A nanobody against an Fe/B12 periplasmic-binding domain protein

The target was an Fe/B12 periplasmic-binding domain-containing protein from Bacteroidota, or possibly a single domain of it. The site lay across its N-terminal stretch, a neighboring strand, and a helix with the loop that follows. The binder was a nanobody of 114 residues.

The target sequence: MLSEIVSPNPEAPVMVIFGGSPIRRAEVLNLIKSIDADITAYGVLSQEEGLQLLQSLPLVSLVLIGGRYTEDQRFAIKQFIADKLPHTAVTEPGWAYTYNDENIKKDLTKKLAEKMIIRNINNKTK

The starting nanobody: DVQLQESGGGLVQAGGSLRLSCAASGSISSFYLIGWWRQAPGKEREFVARIAGSFIISLADSVKGRFTISIDSAENTLALQMNRLKPEDTAVYYCFARSESSYWGQGTQVTVSS

Modelled complex:
Amino acid sequence: MLSEIVSPNPEAPVMVIFGGSPIRRAEVLNLIKSIDADITAYGVLSQEEGLQLLQSLPLVSLVLIGGRYTEDQRFAIKQFIADKLPHTAVTEPGWAYTYNDENIKKDLTKKLAEKMIIRNINNKTK
Amino acid sequence: DVQLQESGGGLVQAGGSLRLSCAASGSISSFYLIGWWRQAPGKEREFVARIAGSFIISLADSVKGRFTISIDSAENTLALQMNRLKPEDTAVYYCFARSESSYWGQGTQVTVSS
């Protein structure tokens, strides 16, 4: 079942979180709220659920792949993103960096700031 | 390019119901996000209800259990069923749709008297 944080701004950056369990998904969603960023986030609990969601959402800024997803699942998710969502960034706690809340928060903040800068430039020129 | 037109607003007593519709000049299935926002006088526009990716329904906490959002594919319309209306639901209700671009409707007034 899908869990979410919805920004009142319909143009806020969108994240998708591939969570390993309902409790950890909820904890990651709360961590995202603590960044105090204007984002909409969707949390799924399986590769199948997450890929279905990504097929339906062409404007996803960032995907978090939880630490319990296997190398094969991770490869499939990243391949889909490379093929269909080439501007979507990926964060991989426990695989690209040590799994803890401080490191997750740091990587999310960095990658969301990069997307906000790109989005602000596009909005300014329009 | 795409035009959105709201209808169904009006005056209703508290506890009553209204159904808003949003007609789109293009196919509703082409939007990755479609929904309803509202704005009361002197307040910022706030989220009410939306459908993302054709199947992800989200509602603001203040309207959960009272409002239902749906798409009528045959009529090419987005609907908002509003039940058990409260005076604090009084606002201009806007339809919003997004694909590569974002589109807002002109708004429809909903007034709930006590």

Residues were numbered sequentially along each chain, without an antibody numbering scheme. On the target, the N-terminal stretch supplied Leu2, Glu4, Val6, Pro8, Pro10 and Glu11, and the strand supplied Tyr42. The helix carried Gln52, Leu53 and Ser56 and led into the loop residues Leu57, Pro58 and Leu59.

Every structure and effect described here came from computational prediction, judged at the binding interface, and none was measured. Each round mutated the best design so far, called the parent sequence, and was compared with it.

1. What Y32L/I56K did to predicted binding was weaken it greatly. In the parent sequence, the binder's Tyr32 in CDR1 rested against target Pro58, and Ile56 in CDR2 lay among target Leu2, Tyr42 and Leu53. The variant could not be placed reliably on the target. Losing a ring and putting a charge into a greasy patch were both plausible costs, but the round could not separate them.

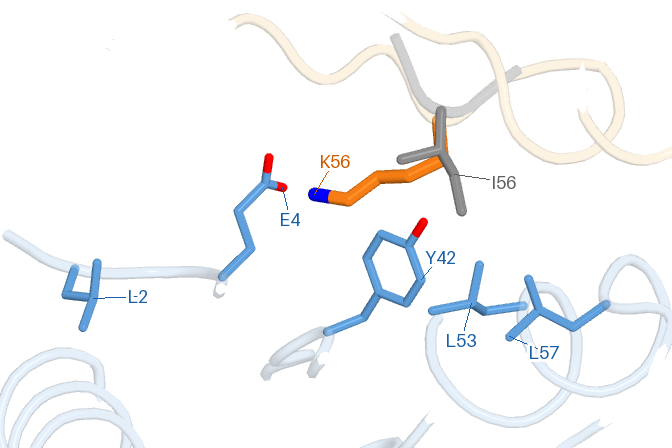
I56K near target Leu2, Tyr42 and Leu53, with the old side chain in gray, the new one in orange and target residues in blue. The close-ups each come from a single predicted structure, whose polar contacts are dashed; the text goes by what most predictions agree on, which may be fewer bonds.

2. The binder bearing L33V was predicted to stick far worse than the parent sequence. Leu33 in CDR1 had touched target Pro10, and with valine no dependable binding position emerged. Valine is also hydrophobic, so its shorter reach or its branching near the backbone was the likelier problem.

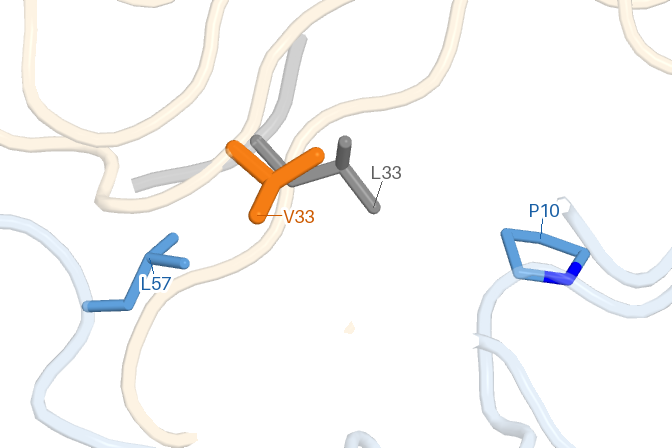
L33V beside target Pro10 and Leu57.

3. S102D was evaluated for binding, and the computed call was strongly unfavorable. The binder's Ser102 in CDR3 had lain against target Glu11 and hydrogen-bonded to it. The variant gave no trustworthy complex. Aspartate would replace a small hydrogen-bond donor with a negative charge facing another, which probably suited this spot poorly.

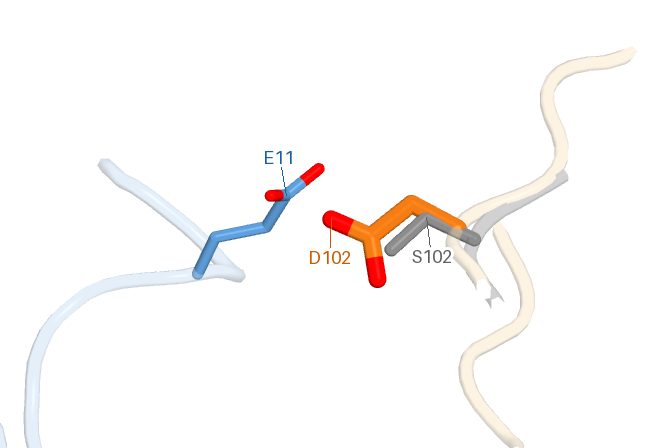
S102D beside target Glu11, with the variant laid onto the earlier design's pose.

4. Y32K/G53W left the predicted hold on the target much looser, and the binder's placement uncertain. The pair removed the Tyr32 ring from target Pro58 and put the largest side chain at CDR2's Gly53, which had only grazed target Ser56 and Leu57. Crowding was conceivable, though either mutation could have been responsible.

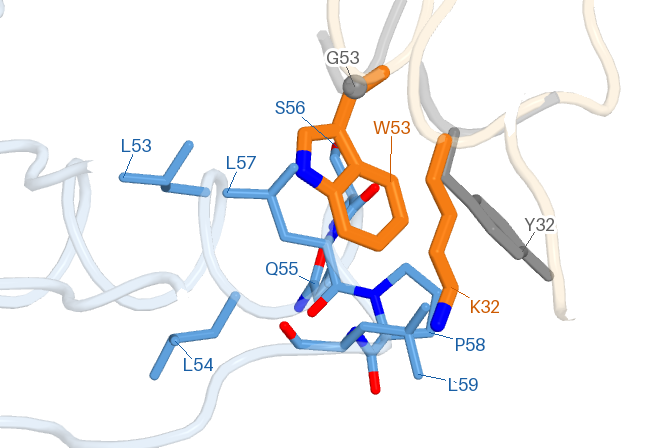
G53W and Y32K near target Ser56, Leu57, Pro58 and Leu59, with the variant laid onto the earlier design's pose.

5. Taken alone, the G53N variant might well bind far less tightly than the parent sequence, according to the prediction. The faint contact with target Ser56 and Leu57 gave way to no settled arrangement at all. Even a modest side chain was costly, suggesting that glycine provided clearance or a backbone shape that CDR2 needed.

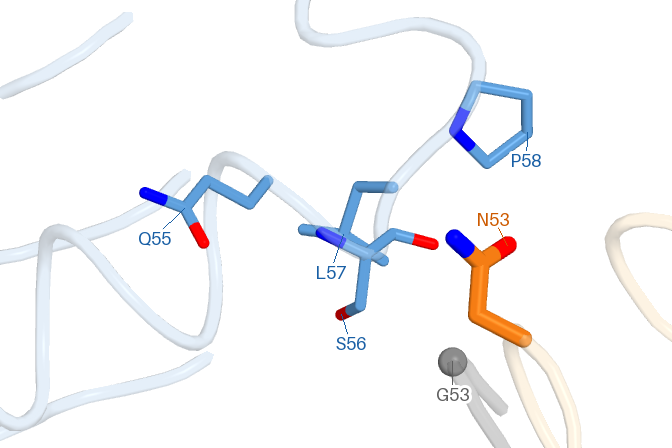
G53N near target Gln55, Ser56, Leu57 and Pro58.

6. What G53Q/R98K did to modelled binding was reduce it sharply. The binder's Arg98 in CDR3 had lain along target Glu11 and Leu59. Lysine kept the charge but lacked the broad guanidinium group, and the variant found no reliable fit. Since Gly53 had also been replaced, the loss said little about lysine itself.

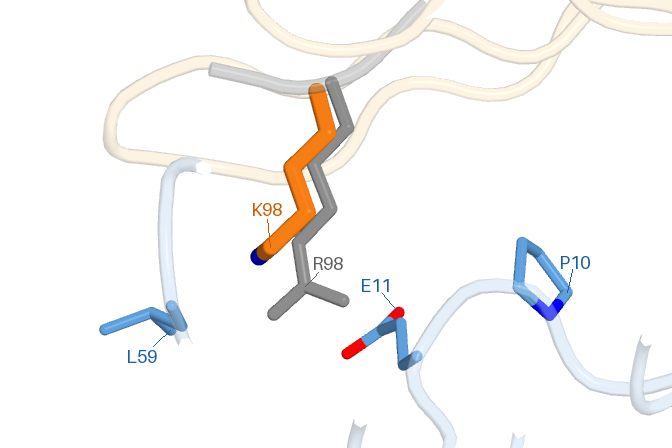
R98K near target Pro10, Glu11 and Leu59.

7. The binder bearing S54G was expected to stick about as well as the parent sequence. Neither serine nor glycine at this CDR2 position made a lasting contact with the target, which fitted the neutral result. The mutation was not kept, so the starting nanobody remained the parent sequence.

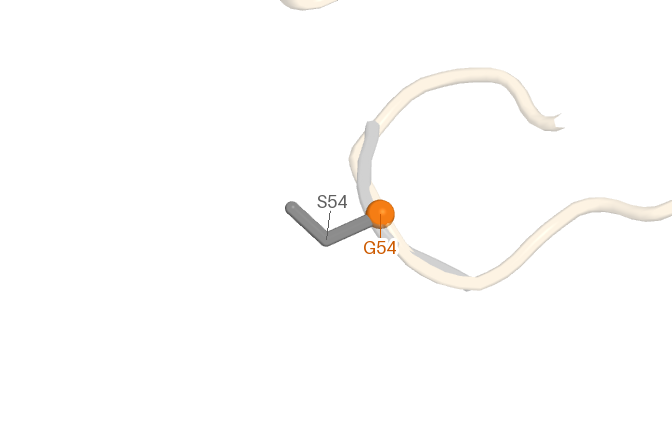
S54G, with no target residue close enough to be drawn.

8. For A52S, the predicted effect on binding was strongly unfavorable. Ala52 in CDR2 had only brushed target Tyr42 and Leu57, yet the serine variant could not be positioned with any certainty. A hydroxyl may have been unwelcome in those nonpolar surroundings, but such light contacts did not explain the size of the loss.

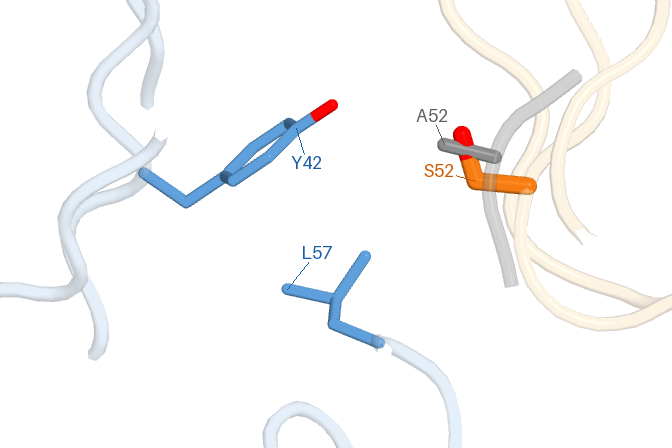
A52S beside target Tyr42 and Leu57.

9. L33T/F96L left the computed hold far looser than that of the parent sequence. The binder's Leu33 and CDR3's Phe96 had both pressed against target Pro10, and the variant yielded no credible complex. Proline rings sit well against aromatic and aliphatic side chains, so shrinking both partners may have undone that fit. Their separate shares stayed unknown.

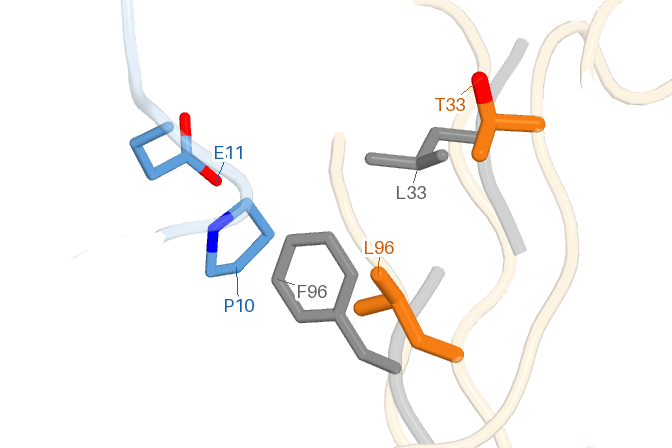
F96L and L33T near target Pro10 and Glu11.

10. On its own, S102R might well bind much less tightly, the model indicated. A positive charge could in principle pair with target Glu11, but the serine's hydrogen bond was replaced by no dependable interface. With both aspartate and arginine faring badly, small size seemed to matter more here than charge.

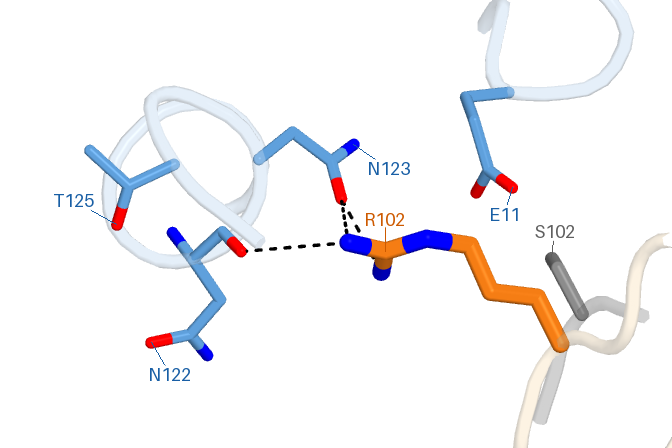
S102R with target Glu11, Asn122, Asn123 and Thr125.

11. What F55Y did to predicted binding was strengthen it. Phe55 in CDR2 had merely skimmed Gln52, Leu53 and Ser56 on the target helix, whereas tyrosine settled against Ser56. A ring with a polar tip plausibly suited this partly polar surface, although no new hydrogen bond appeared. The F55Y variant became the parent sequence.

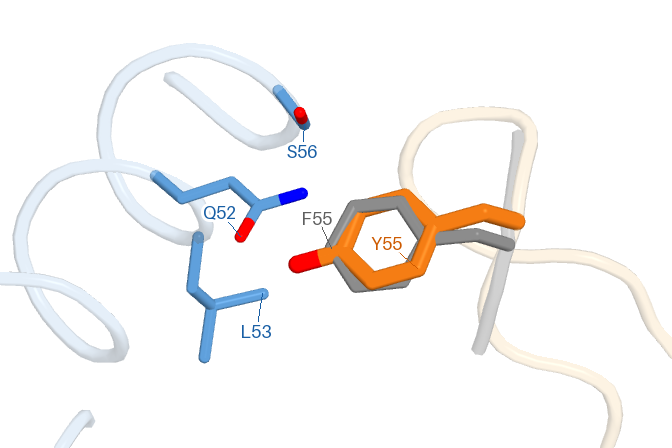
F55Y beside target Gln52, Leu53 and Ser56.

12. The binder bearing Y32H was predicted to stick far worse than the new parent sequence. Tyr32 had leaned on target Pro58, and the histidine variant had no well-defined position. This round isolated the site, and suggested that a smaller, more polar ring could not stand in for tyrosine against the proline.

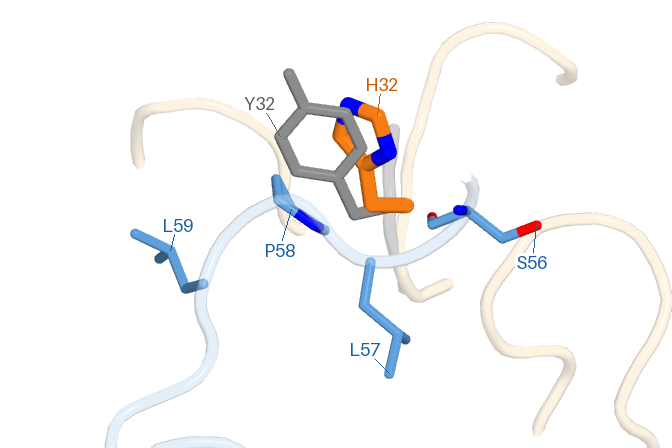
Y32H near target Ser56, Leu57, Pro58 and Leu59.

13. Y32L/S58I was assessed, and the computed verdict was heavily unfavorable. Besides taking the ring away from target Pro58, it removed the hydroxyl through which the binder's Ser58 in CDR2 bonded to target Glu4. Isoleucine's side chain could not make that bond. No reliable complex was obtained, and either loss might have sufficed.

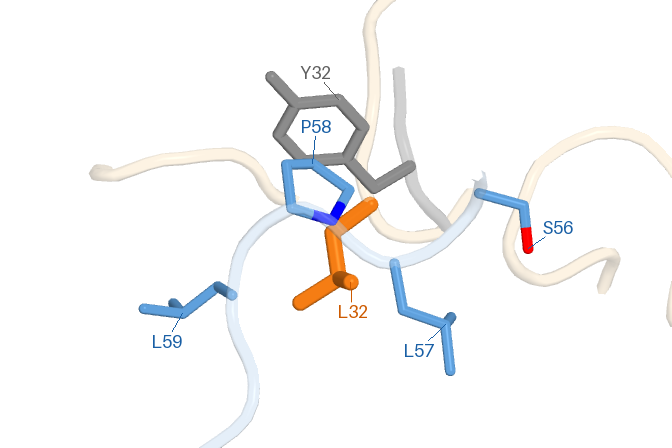
Y32L near target Ser56, Leu57, Pro58 and Leu59.

14. Y55G left the modelled grip on the target much looser. The binder's Tyr55 had rested on target Ser56, and without it the binder's placement became doubtful. Glycine offered no side chain to cover the helix and may also have made CDR2 too flexible.

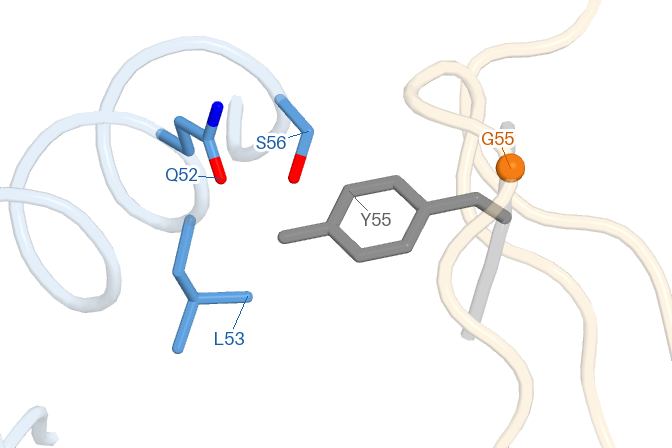
Y55G beside target Gln52, Leu53 and Ser56.

15. The Y55F/S99D variant might well bind less tightly than the parent sequence, by prediction. The restored phenylalanine touched target Gln52 instead of Ser56. In CDR3, Asp99 only grazed target Leu59, as serine had, and Ser102 gained closer contact with target Glu11. The decline was consistent with undoing round 11, though a cost from aspartate could not be excluded.

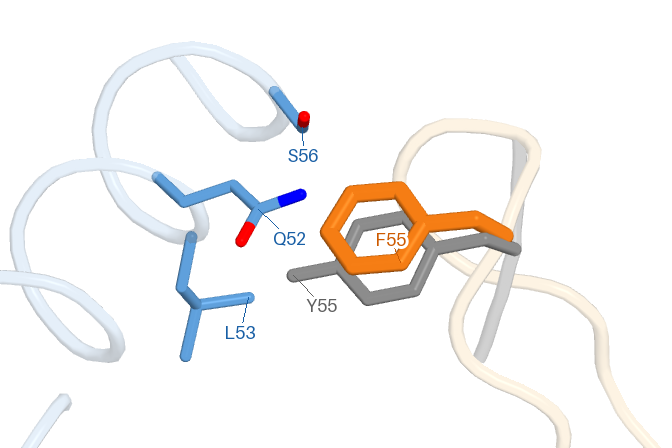
Y55F beside target Gln52, Leu53 and Ser56.

16. What Y55D/S102N did to computed binding was weaken it severely. The binder gave up both the ring against target Ser56 and the serine that bonded to target Glu11, and could not be docked convincingly. Both positions had already proved sensitive to single mutations, so neither could take the blame alone.

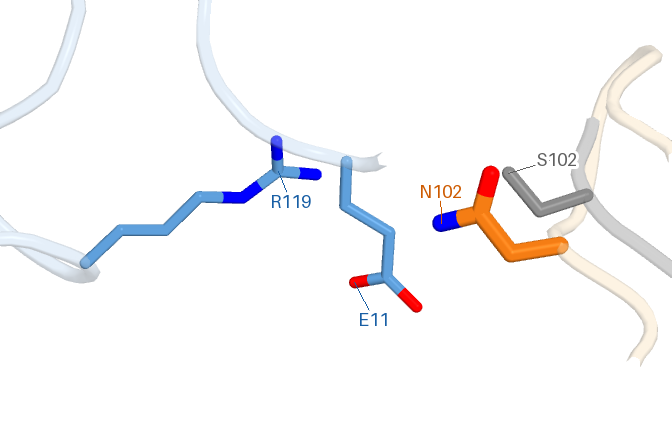
S102N with target Glu11 and Arg119.

17. The binder bearing I56Y was predicted to stick far worse than the parent sequence. Ile56 had fitted among target Leu2, Tyr42 and Leu53, while the tyrosine variant produced no dependable arrangement. The larger ring may have lacked room among the neighbors it had in this parent sequence.

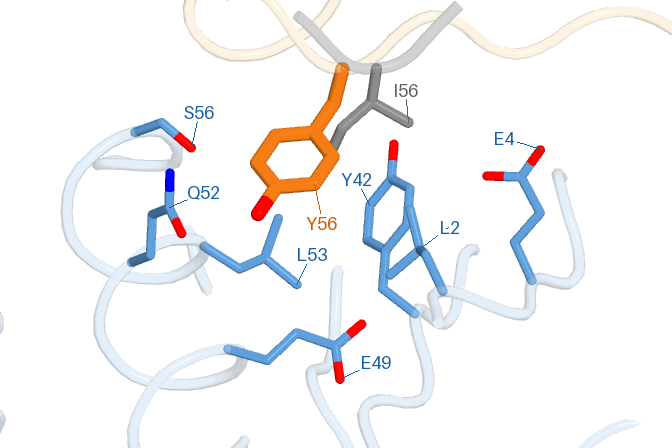
I56Y among target Leu2, Glu4, Tyr42 and Leu53.

18. Y32F/I56V was evaluated, and the predicted call was unfavorable. The binder's Phe32 kept the contact with target Pro58 and added Leu59, while the shorter Val56 kept target Leu2 and Tyr42 but lost Leu53. The binder's Tyr55 gained contact with target Gln52 and Leu53, hydrogen-bonding to the latter's backbone. Those gains did not prevent a decline, which could have come from either mutation.

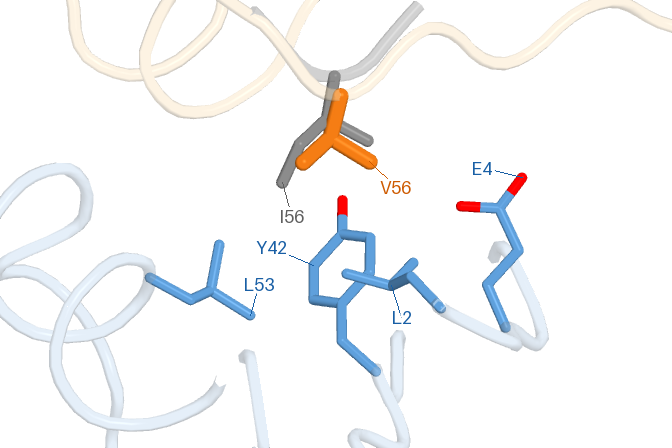
I56V among target Leu2, Glu4, Tyr42 and Leu53.

19. R50N/I56Y left the predicted hold tighter than that of the parent sequence. In CDR2, Arg50 had touched target Val6 and hydrogen-bonded to Tyr42, and Asn50 kept only the bond. Tyr56 gave up target Leu53 but lay against Leu2, Glu4 and Tyr42, with hydrogen bonds to Glu4 and the Leu2 backbone. The binder's Leu33, Ala52 and Tyr55 also closed onto target Leu57, Tyr42 and Gln52, respectively. Since I56Y alone had been so costly, the shorter asparagine probably made room for the ring. R50N was never tried alone, and the pair was kept.

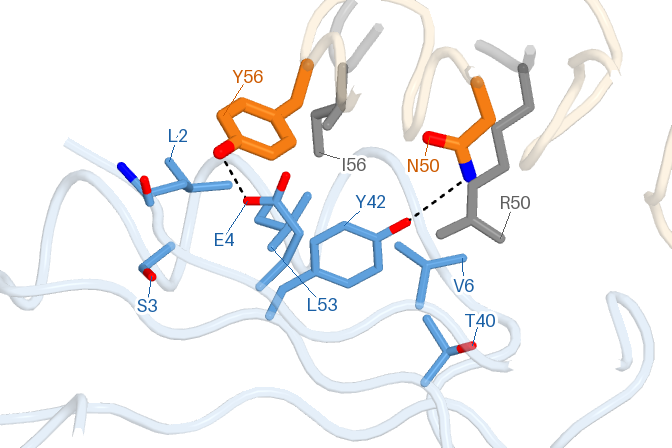
I56Y and R50N near target Leu2, Glu4, Val6 and Tyr42.

The best design overall carried R50N/F55Y/I56Y. It was predicted to bind far better than the starting nanobody, although its modelled interface was only moderately confident.

Its sequence was: DVQLQESGGGLVQAGGSLRLSCAASGSISSFYLIGWWRQAPGKEREFVANIAGSYYISLADSVKGRFTISIDSAENTLALQMNRLKPEDTAVYYCFARSESSYWGQGTQVTVSS

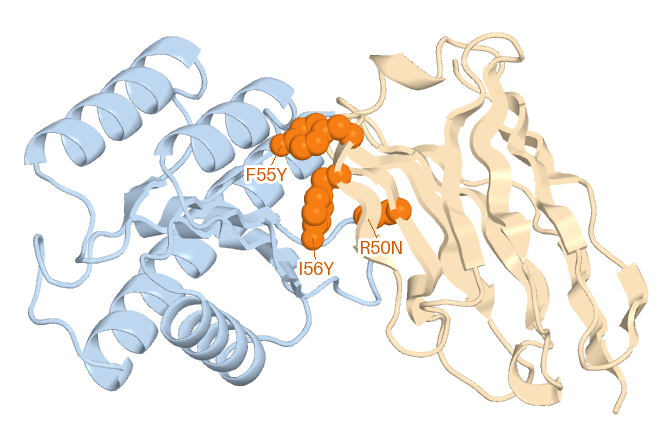
The whole final complex, with the target in pale blue, the binder in pale orange and the side chains that differ from the start as orange spheres.

So what did this target want from a binder? In CDR2, the predictions favored tyrosine at position 55, covering the target helix and, in the final model, bonding to the Leu53 backbone. They favored Tyr56 against target Leu2, Glu4 and Tyr42 when Asn50 accompanied it, while isoleucine did best beside Arg50. The binder's Ala52 and Gly53 were best left small, and its Ser58 supplied a hydroxyl to target Glu4.

In CDR1, the predictions favored Tyr32 against target Pro58 and a full-length Leu33, which ended up against target Leu57 and Leu59. In CDR3, they favored the small, neutral Ser102 at target Glu11. The binder's Phe96 joined framework Trp37 and Trp104 around target Pro10, Phe47 covered target Val6, and Arg98 bonded to the target backbone from Pro10 to Ala12, though none of these was tested singly.

The things to avoid, by these predictions, were a side chain at binder position 53, a hydroxyl at 52, either charge at 102, a smaller residue at 32 or 33, loss of the ring at 55, and tyrosine at 56 while arginine remained at 50.